# Minibinder design against PurS

The target is phosphoribosylformylglycinamidine synthase subunit PurS from Synergistales.

Target sequence: MRYRASLLIYLKEGVLDIQGRTILRSLHDLGYGEVQDVRVGKYLRITLEAADESAARRQAEAMCSDLLVNDLIEEYSLVVEEEGK

Starting binder sequence: PTLRERIRERLLEAREHAPEEFKGSIDQFAEAVTDPEMGVTLEEIKLGVAAGIKQHKKYLALLERSGGDPDEIEATKEFIRLFEELLAELNQ

All structures and binding effects described here are predicted by computation, and none is measured.

## 1. Binder position 32

The first step puts valine in place of Ala32, a residue in the binder's second helix that rests against target Ile18. The mutation is predicted to be harmless but no help, and the starting binder remains the working design. Valine meets the same isoleucine, so its extra bulk seems to fit without finding a new partner.

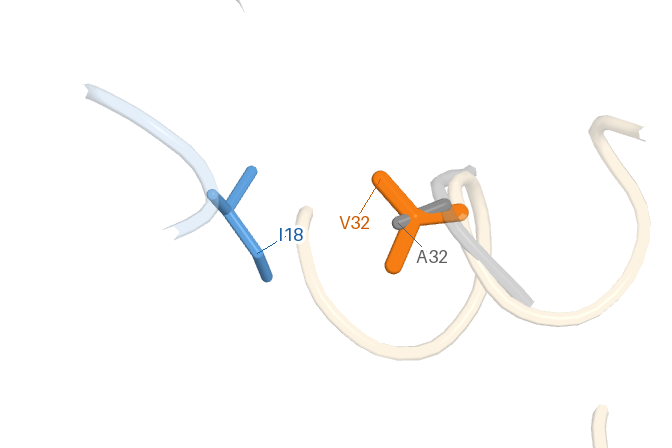
Valine in place of Ala32 beside target Ile18, with the old side chain gray, the new one orange and target residues blue. Only one of the repeated predictions is pictured each time, with dashes for its possible hydrogen bonds; only those that persist from model to model count as bonds in the text.

## 2. Binder positions 51 and 58

Leucine goes in place of both Ala51 and Lys58 in the third helix. Ala51 touches target Ile73 and makes a backbone hydrogen bond to Asn70, while Lys58 hydrogen-bonds to the target backbone at Ser65 and Val69.

The pair comes out far behind in the prediction and is dropped. Leu51 still meets Ile73 and Leu58 finds target Leu72, but the hydrogen bonds of both positions disappear, as does the salt bridge from binder Lys54 to target Asp71. The binder appears to shift, and the blame cannot yet be divided between the mutations.

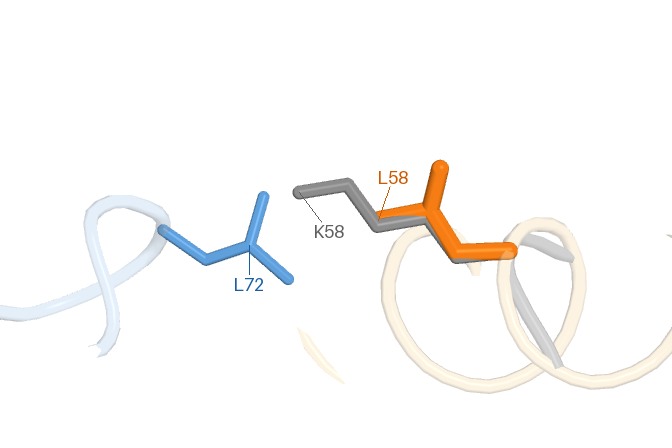
Leucine in place of Lys58 near target Leu72, with the old binder laid onto the new pose.

## 3. Binder positions 50 and 51

This step combines proline in place of Ala50, which only grazes target Leu72, with glutamate in place of Ala51, the neighbor of target Asn70 and Ile73. The calculation strongly disfavors the pair, which is discarded. No reliable binding arrangement emerges, so there are no new contacts to read. Proline may distort the helix, glutamate may force a charge against nonpolar surface, or both.

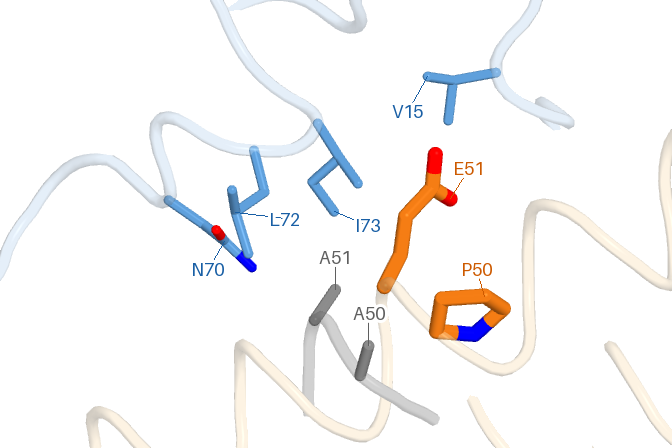
Proline in place of Ala50 and glutamate in place of Ala51, with target Val15, Asn70, Leu72 and Ile73.

## 4. Binder position 47

Tyrosine is tried in place of Leu47, which lies against target Ile73 from the third helix. It is expected to reduce affinity, so leucine stays. Tyr47 keeps that contact, touches target Leu72 and hydrogen-bonds to its backbone. These additions do not explain the loss, though a rigid ring may suit this aliphatic patch less well than leucine.

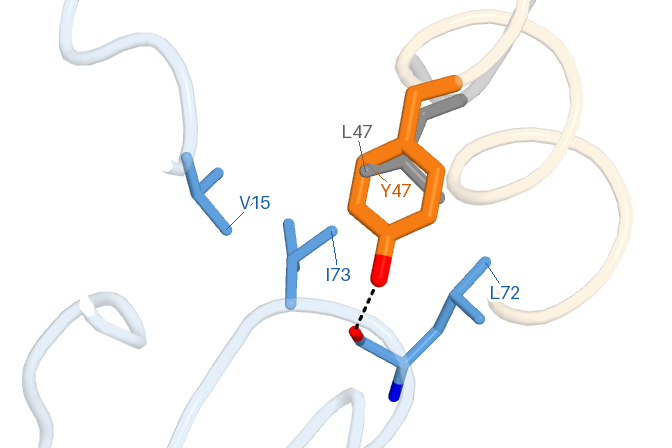
Tyrosine in place of Leu47, with target Val15, Leu72 and Ile73.

## 5. Binder positions 28 and 62

Asparagine goes in place of Gln28, which brushes target Ile18 and Gln19, and lysine in place of Leu62, which leans on target Leu67. Together they are predicted to be harmful and are not kept. Asn28 still brushes Ile18, while Lys62 finds no lasting partner. The lost hydrophobic contact is a plausible cause, although neither mutation is tested alone.

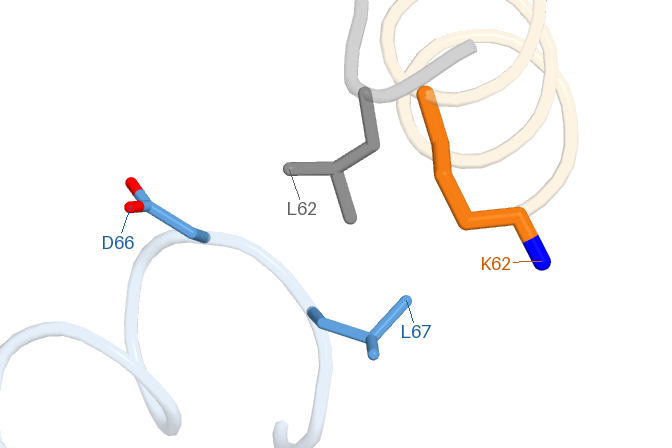
Lysine in place of Leu62, near target Asp66 and Leu67.

## 6. Binder position 37

Here the mutation is histidine in place of Glu37, a loop residue that forms a salt bridge with target Arg25. The prediction puts it about level with the working design, which stays as it is. Histidine lies against the arginine instead, suggesting that the charge pair is replaceable.

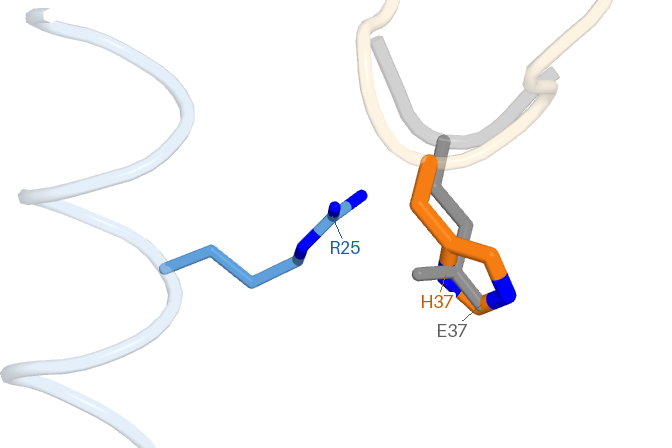
Histidine in place of Glu37, beside target Arg25.

## 7. Binder position 54

Lys54 forms a salt bridge with target Asp71 and touches Leu72. With methionine in place of Lys54, expected affinity is about the same, and lysine is retained. Met54 gives up the salt bridge but contacts target Asn70 and Leu72, so close packing may make up for the lost charge.

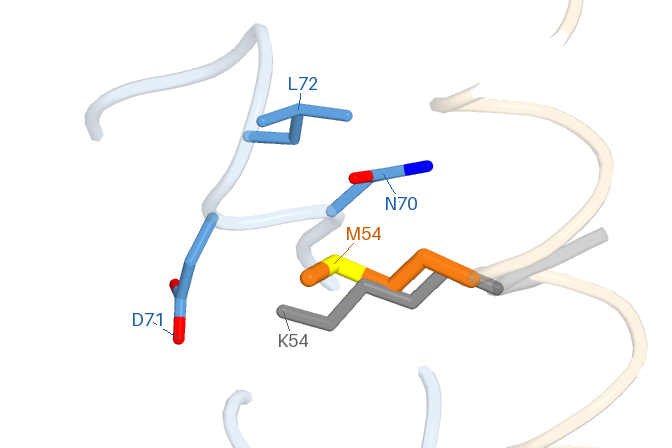
Methionine in place of Lys54, with target Asn70, Asp71 and Leu72.

## 8. Binder position 51

Leucine in place of Ala51 is now tried alone, at the site facing target Asn70 and Ile73. The calculation disfavors it, and alanine stays.

Leu51 touches Ile73 but loses the backbone bond to Asn70. Binder Leu47, Lys54 and Lys58 also lose their links to target Ile73, Asp71 and Ser65, respectively. The larger side chain probably props the helix away from the target loop. Since step 2 fared worse still, leucine at position 58 likely added its own cost there.

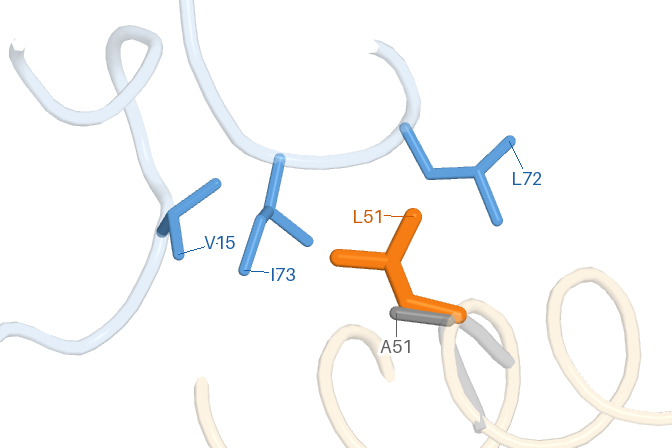
Leucine in place of Ala51 near target Val15, Leu72 and Ile73, with the old binder laid onto the new pose.

## 9. Binder positions 54 and 58

Serine goes in place of Lys54, the partner of target Asp71 and Leu72, and asparagine in place of Lys58, which bonds to the target backbone at Ser65 and Val69. This combination comes out behind in the prediction and is set aside. Ser54 hydrogen-bonds to target Asn70, and Asn58 only skims Ser65 and Asp66. Shortening both side chains together may give up too much contact.

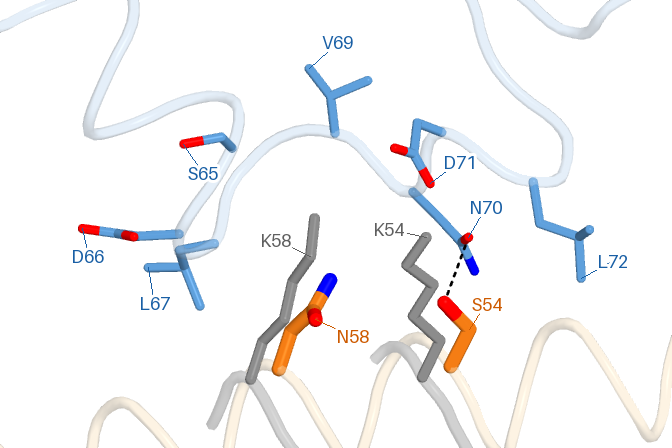
Serine in place of Lys54 and asparagine in place of Lys58, with target Ser65 to Leu67 and Val69 to Leu72.

## 10. Binder position 29

This step puts leucine in place of Phe29, which sits against target Ile18 in the second helix. The mutation is expected to enhance affinity and joins the working design. Leu29 keeps the contact, while binder Gln28 now settles against Ile18 and binder Leu47 reaches target Val15. Removing the bulky ring may let the surfaces fit more closely.

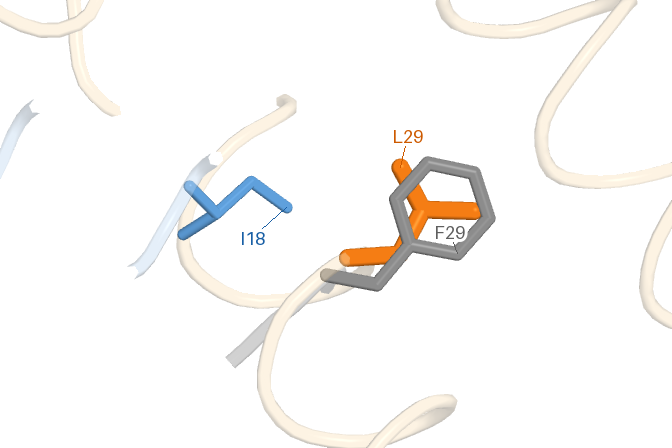
Leucine in place of Phe29, beside target Ile18.

## 11. Binder position 62

Phenylalanine is tried in place of Leu62, which now touches target Asp66 and Leu67. It is predicted to be very harmful, so leucine remains. The ring makes no persistent contact, and the binder also loses the contacts of Leu47 with target Val15 and Lys58 with target Asp66. Being hydrophobic is apparently not enough here, and shape seems to matter too.

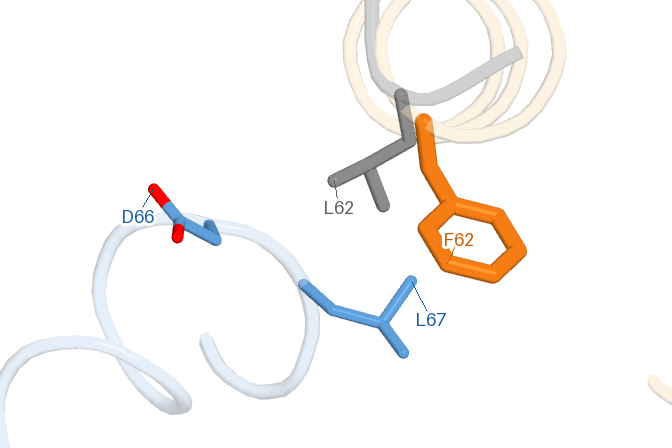
Phenylalanine in place of Leu62, near target Asp66 and Leu67.

## 12. Binder position 54

Histidine goes in place of Lys54, whose contact at this stage is the salt bridge to target Asp71. The calculation favors the mutation, and it is carried forward. His54 hydrogen-bonds to Asp71 and lies against target Leu72. Its ring may succeed by offering both a polar group for the aspartate and a flat face for the leucine.

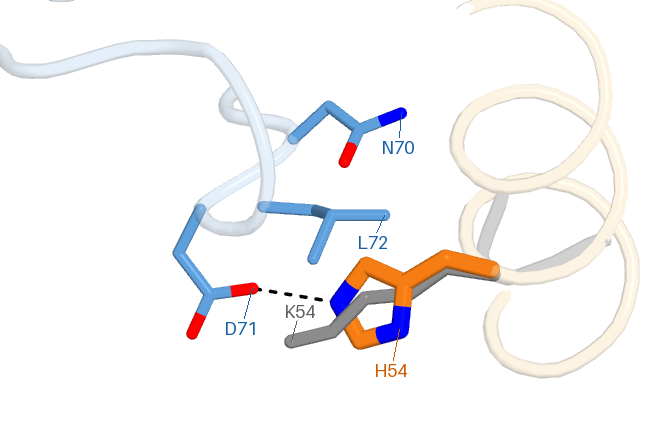
Histidine in place of Lys54, with target Asn70, Asp71 and Leu72.

## 13. Binder positions 21 and 44

This step pairs methionine in place of Glu21 with aspartate in place of Glu44. Glu21, in the second helix, has no regular target partner. Glu44, in the third, touches target Leu16 and forms a salt bridge with Arg21.

The pair comes out ahead in the prediction, and both mutations enter the working design. Binder Met21 reaches target Leu67, while Asp44 keeps Leu16 but loses the salt bridge. The new hydrophobic contact could explain the gain, but the two effects are not separated.

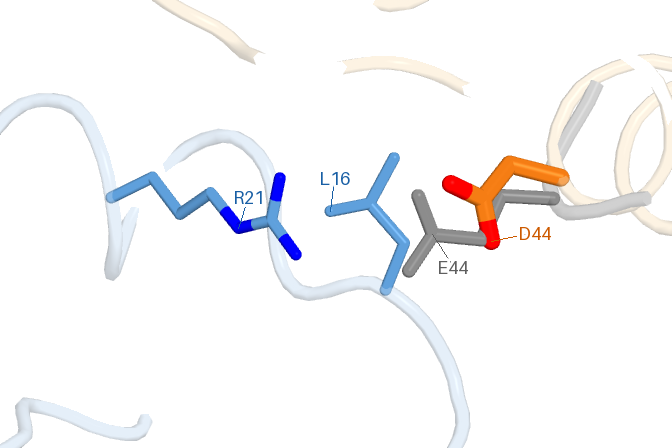
Aspartate in place of Glu44, with target Leu16 and Arg21.

## 14. Binder position 51

The next mutation is proline in place of Ala51, which still touches target Ile73 and bonds through its backbone to Asn70. It is expected to reduce affinity sharply and is not adopted. Both local contacts survive, but binder Gln28, Gly39 and Val40 lose hold of target Ile18, Arg21 and Leu16, respectively. Proline lacks the amide hydrogen a helix relies on, and a resulting distortion may spread across the interface.

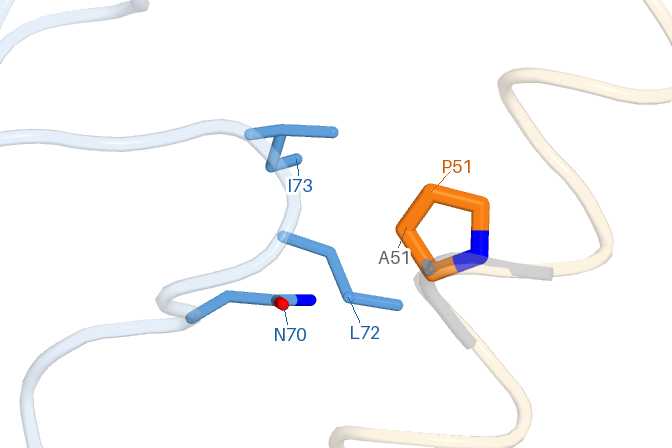
Proline in place of Ala51, with target Asn70, Leu72 and Ile73.

## 15. Binder positions 39 and 58

Glutamate goes in place of Gly39, a loop residue whose backbone bonds to target Arg21, and asparagine in place of Lys58, which bonds to target Ser65 and Val69 and touches Asp66. The pair is predicted to be harmless, with no gain, and the working design is unchanged. Both new residues make only glancing contact, and binder Gln55 loses its bond to the backbone of target Leu67. The contacts do not explain why these losses cost so little.

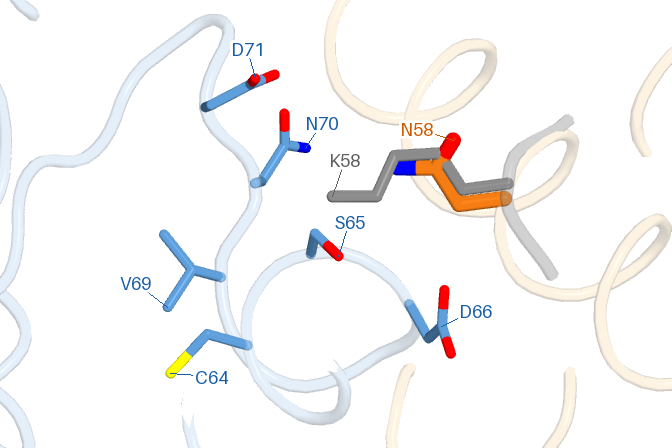
Asparagine in place of Lys58, with target Cys64 to Asp66 and Val69 to Asp71.

## 16. Binder position 51

Asparagine is tried in place of Ala51, against target Asn70 and Ile73. The calculation disfavors it heavily, and alanine is kept. Asn51 hydrogen-bonds to Asn70 and touches Ile73, yet binder Gln28, Leu47 and Gln55 lose their contacts with target Ile18, Leu72 and Leu67, respectively. As with leucine, the site seems too tight for a larger side chain.

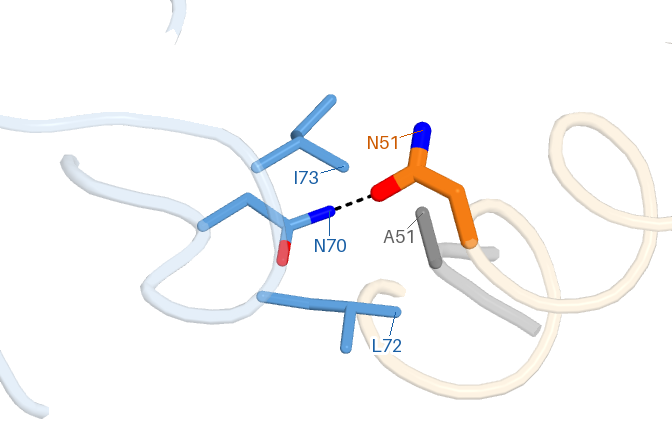
Asparagine in place of Ala51, with target Asn70, Leu72 and Ile73.

## 17. Binder position 58

Asparagine in place of Lys58 is now tested alone, replacing the partner of target Ser65, Asp66 and Val69. It comes out neither ahead nor behind in the prediction, so lysine stays. Asn58 only skims Ser65 and Asp66, and binder Gln28 and Gln55 also lose contacts. The lysine's hydrogen bonds therefore seem dispensable in this design. That hints at Ser54 as the problem in step 9, although the binder has changed since.

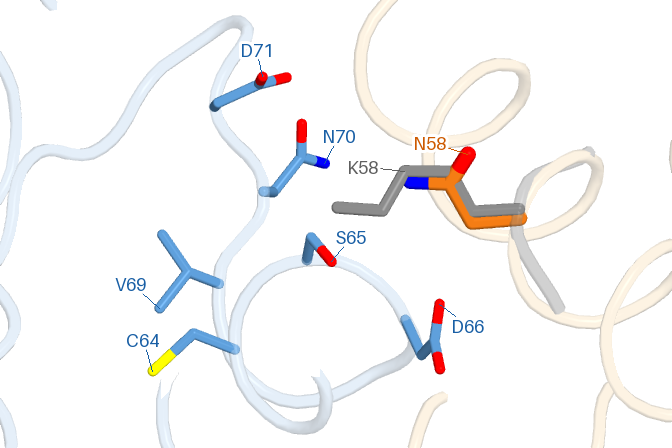
Asparagine in place of Lys58 as a single mutation, with target Cys64 to Asp66 and Val69 to Asp71.

## 18. Binder position 29

Valine goes in place of Leu29, which rests against target Ile18. Expected affinity hardly changes, and leucine is retained. Val29 keeps Ile18 and binder Leu62 gains contact with target Leu67, while binder Gln28 and Leu47 lose some packing. These shifts may offset one another.

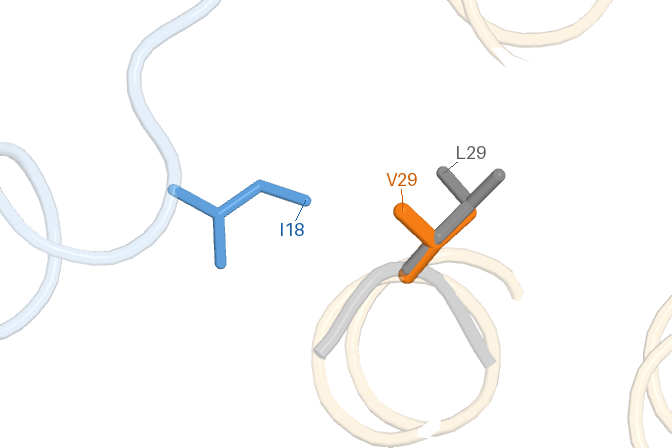
Valine in place of Leu29, beside target Ile18.

## The final design

The best design is the one from step 13, with methionine in place of Glu21, leucine in place of Phe29, aspartate in place of Glu44 and histidine in place of Lys54. It comes out far ahead of the starting binder in the prediction, and its interface is modelled with confidence.

Final sequence: PTLRERIRERLLEAREHAPEMFKGSIDQLAEAVTDPEMGVTLEDIKLGVAAGIHQHKKYLALLERSGGDPDEIEATKEFIRLFEELLAELNQ

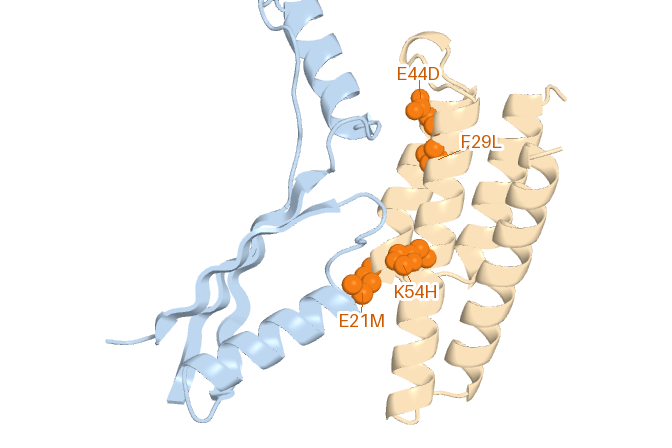
The final complex, with the target pale blue, the binder pale orange and side chains that differ from the start as orange spheres.

## What this target wants from a binder

The predictions favor a close fit of the binder's third helix against the target loop from Asn70 to Ile73. That means alanine at binder position 51, since every replacement is disfavored, and leucine over tyrosine at 47. At 54 they favor histidine, which serves both target Asp71 and Leu72.

Target Ile18 is covered by binder positions 28, 29, 32 and 38, with leucine or valine preferred to phenylalanine at 29 and alanine or valine accepted at 32. Binder Val40 and Asp44 cover target Leu16, while Met21 and Tyr59 cover target Leu67. Nearby, leucine is the best supported choice at binder position 62, even though it has no steady target contact in the final model.

Polar contacts look more negotiable. The binder's loop meets target Arg21 through its backbone and Arg25 through Asp35 and Glu37, yet histidine is tolerated at 37, as is asparagine at 58. The predictions argue mainly against added bulk at 51, proline in the middle of the third helix, and aromatic rings at 29, 47 and 62.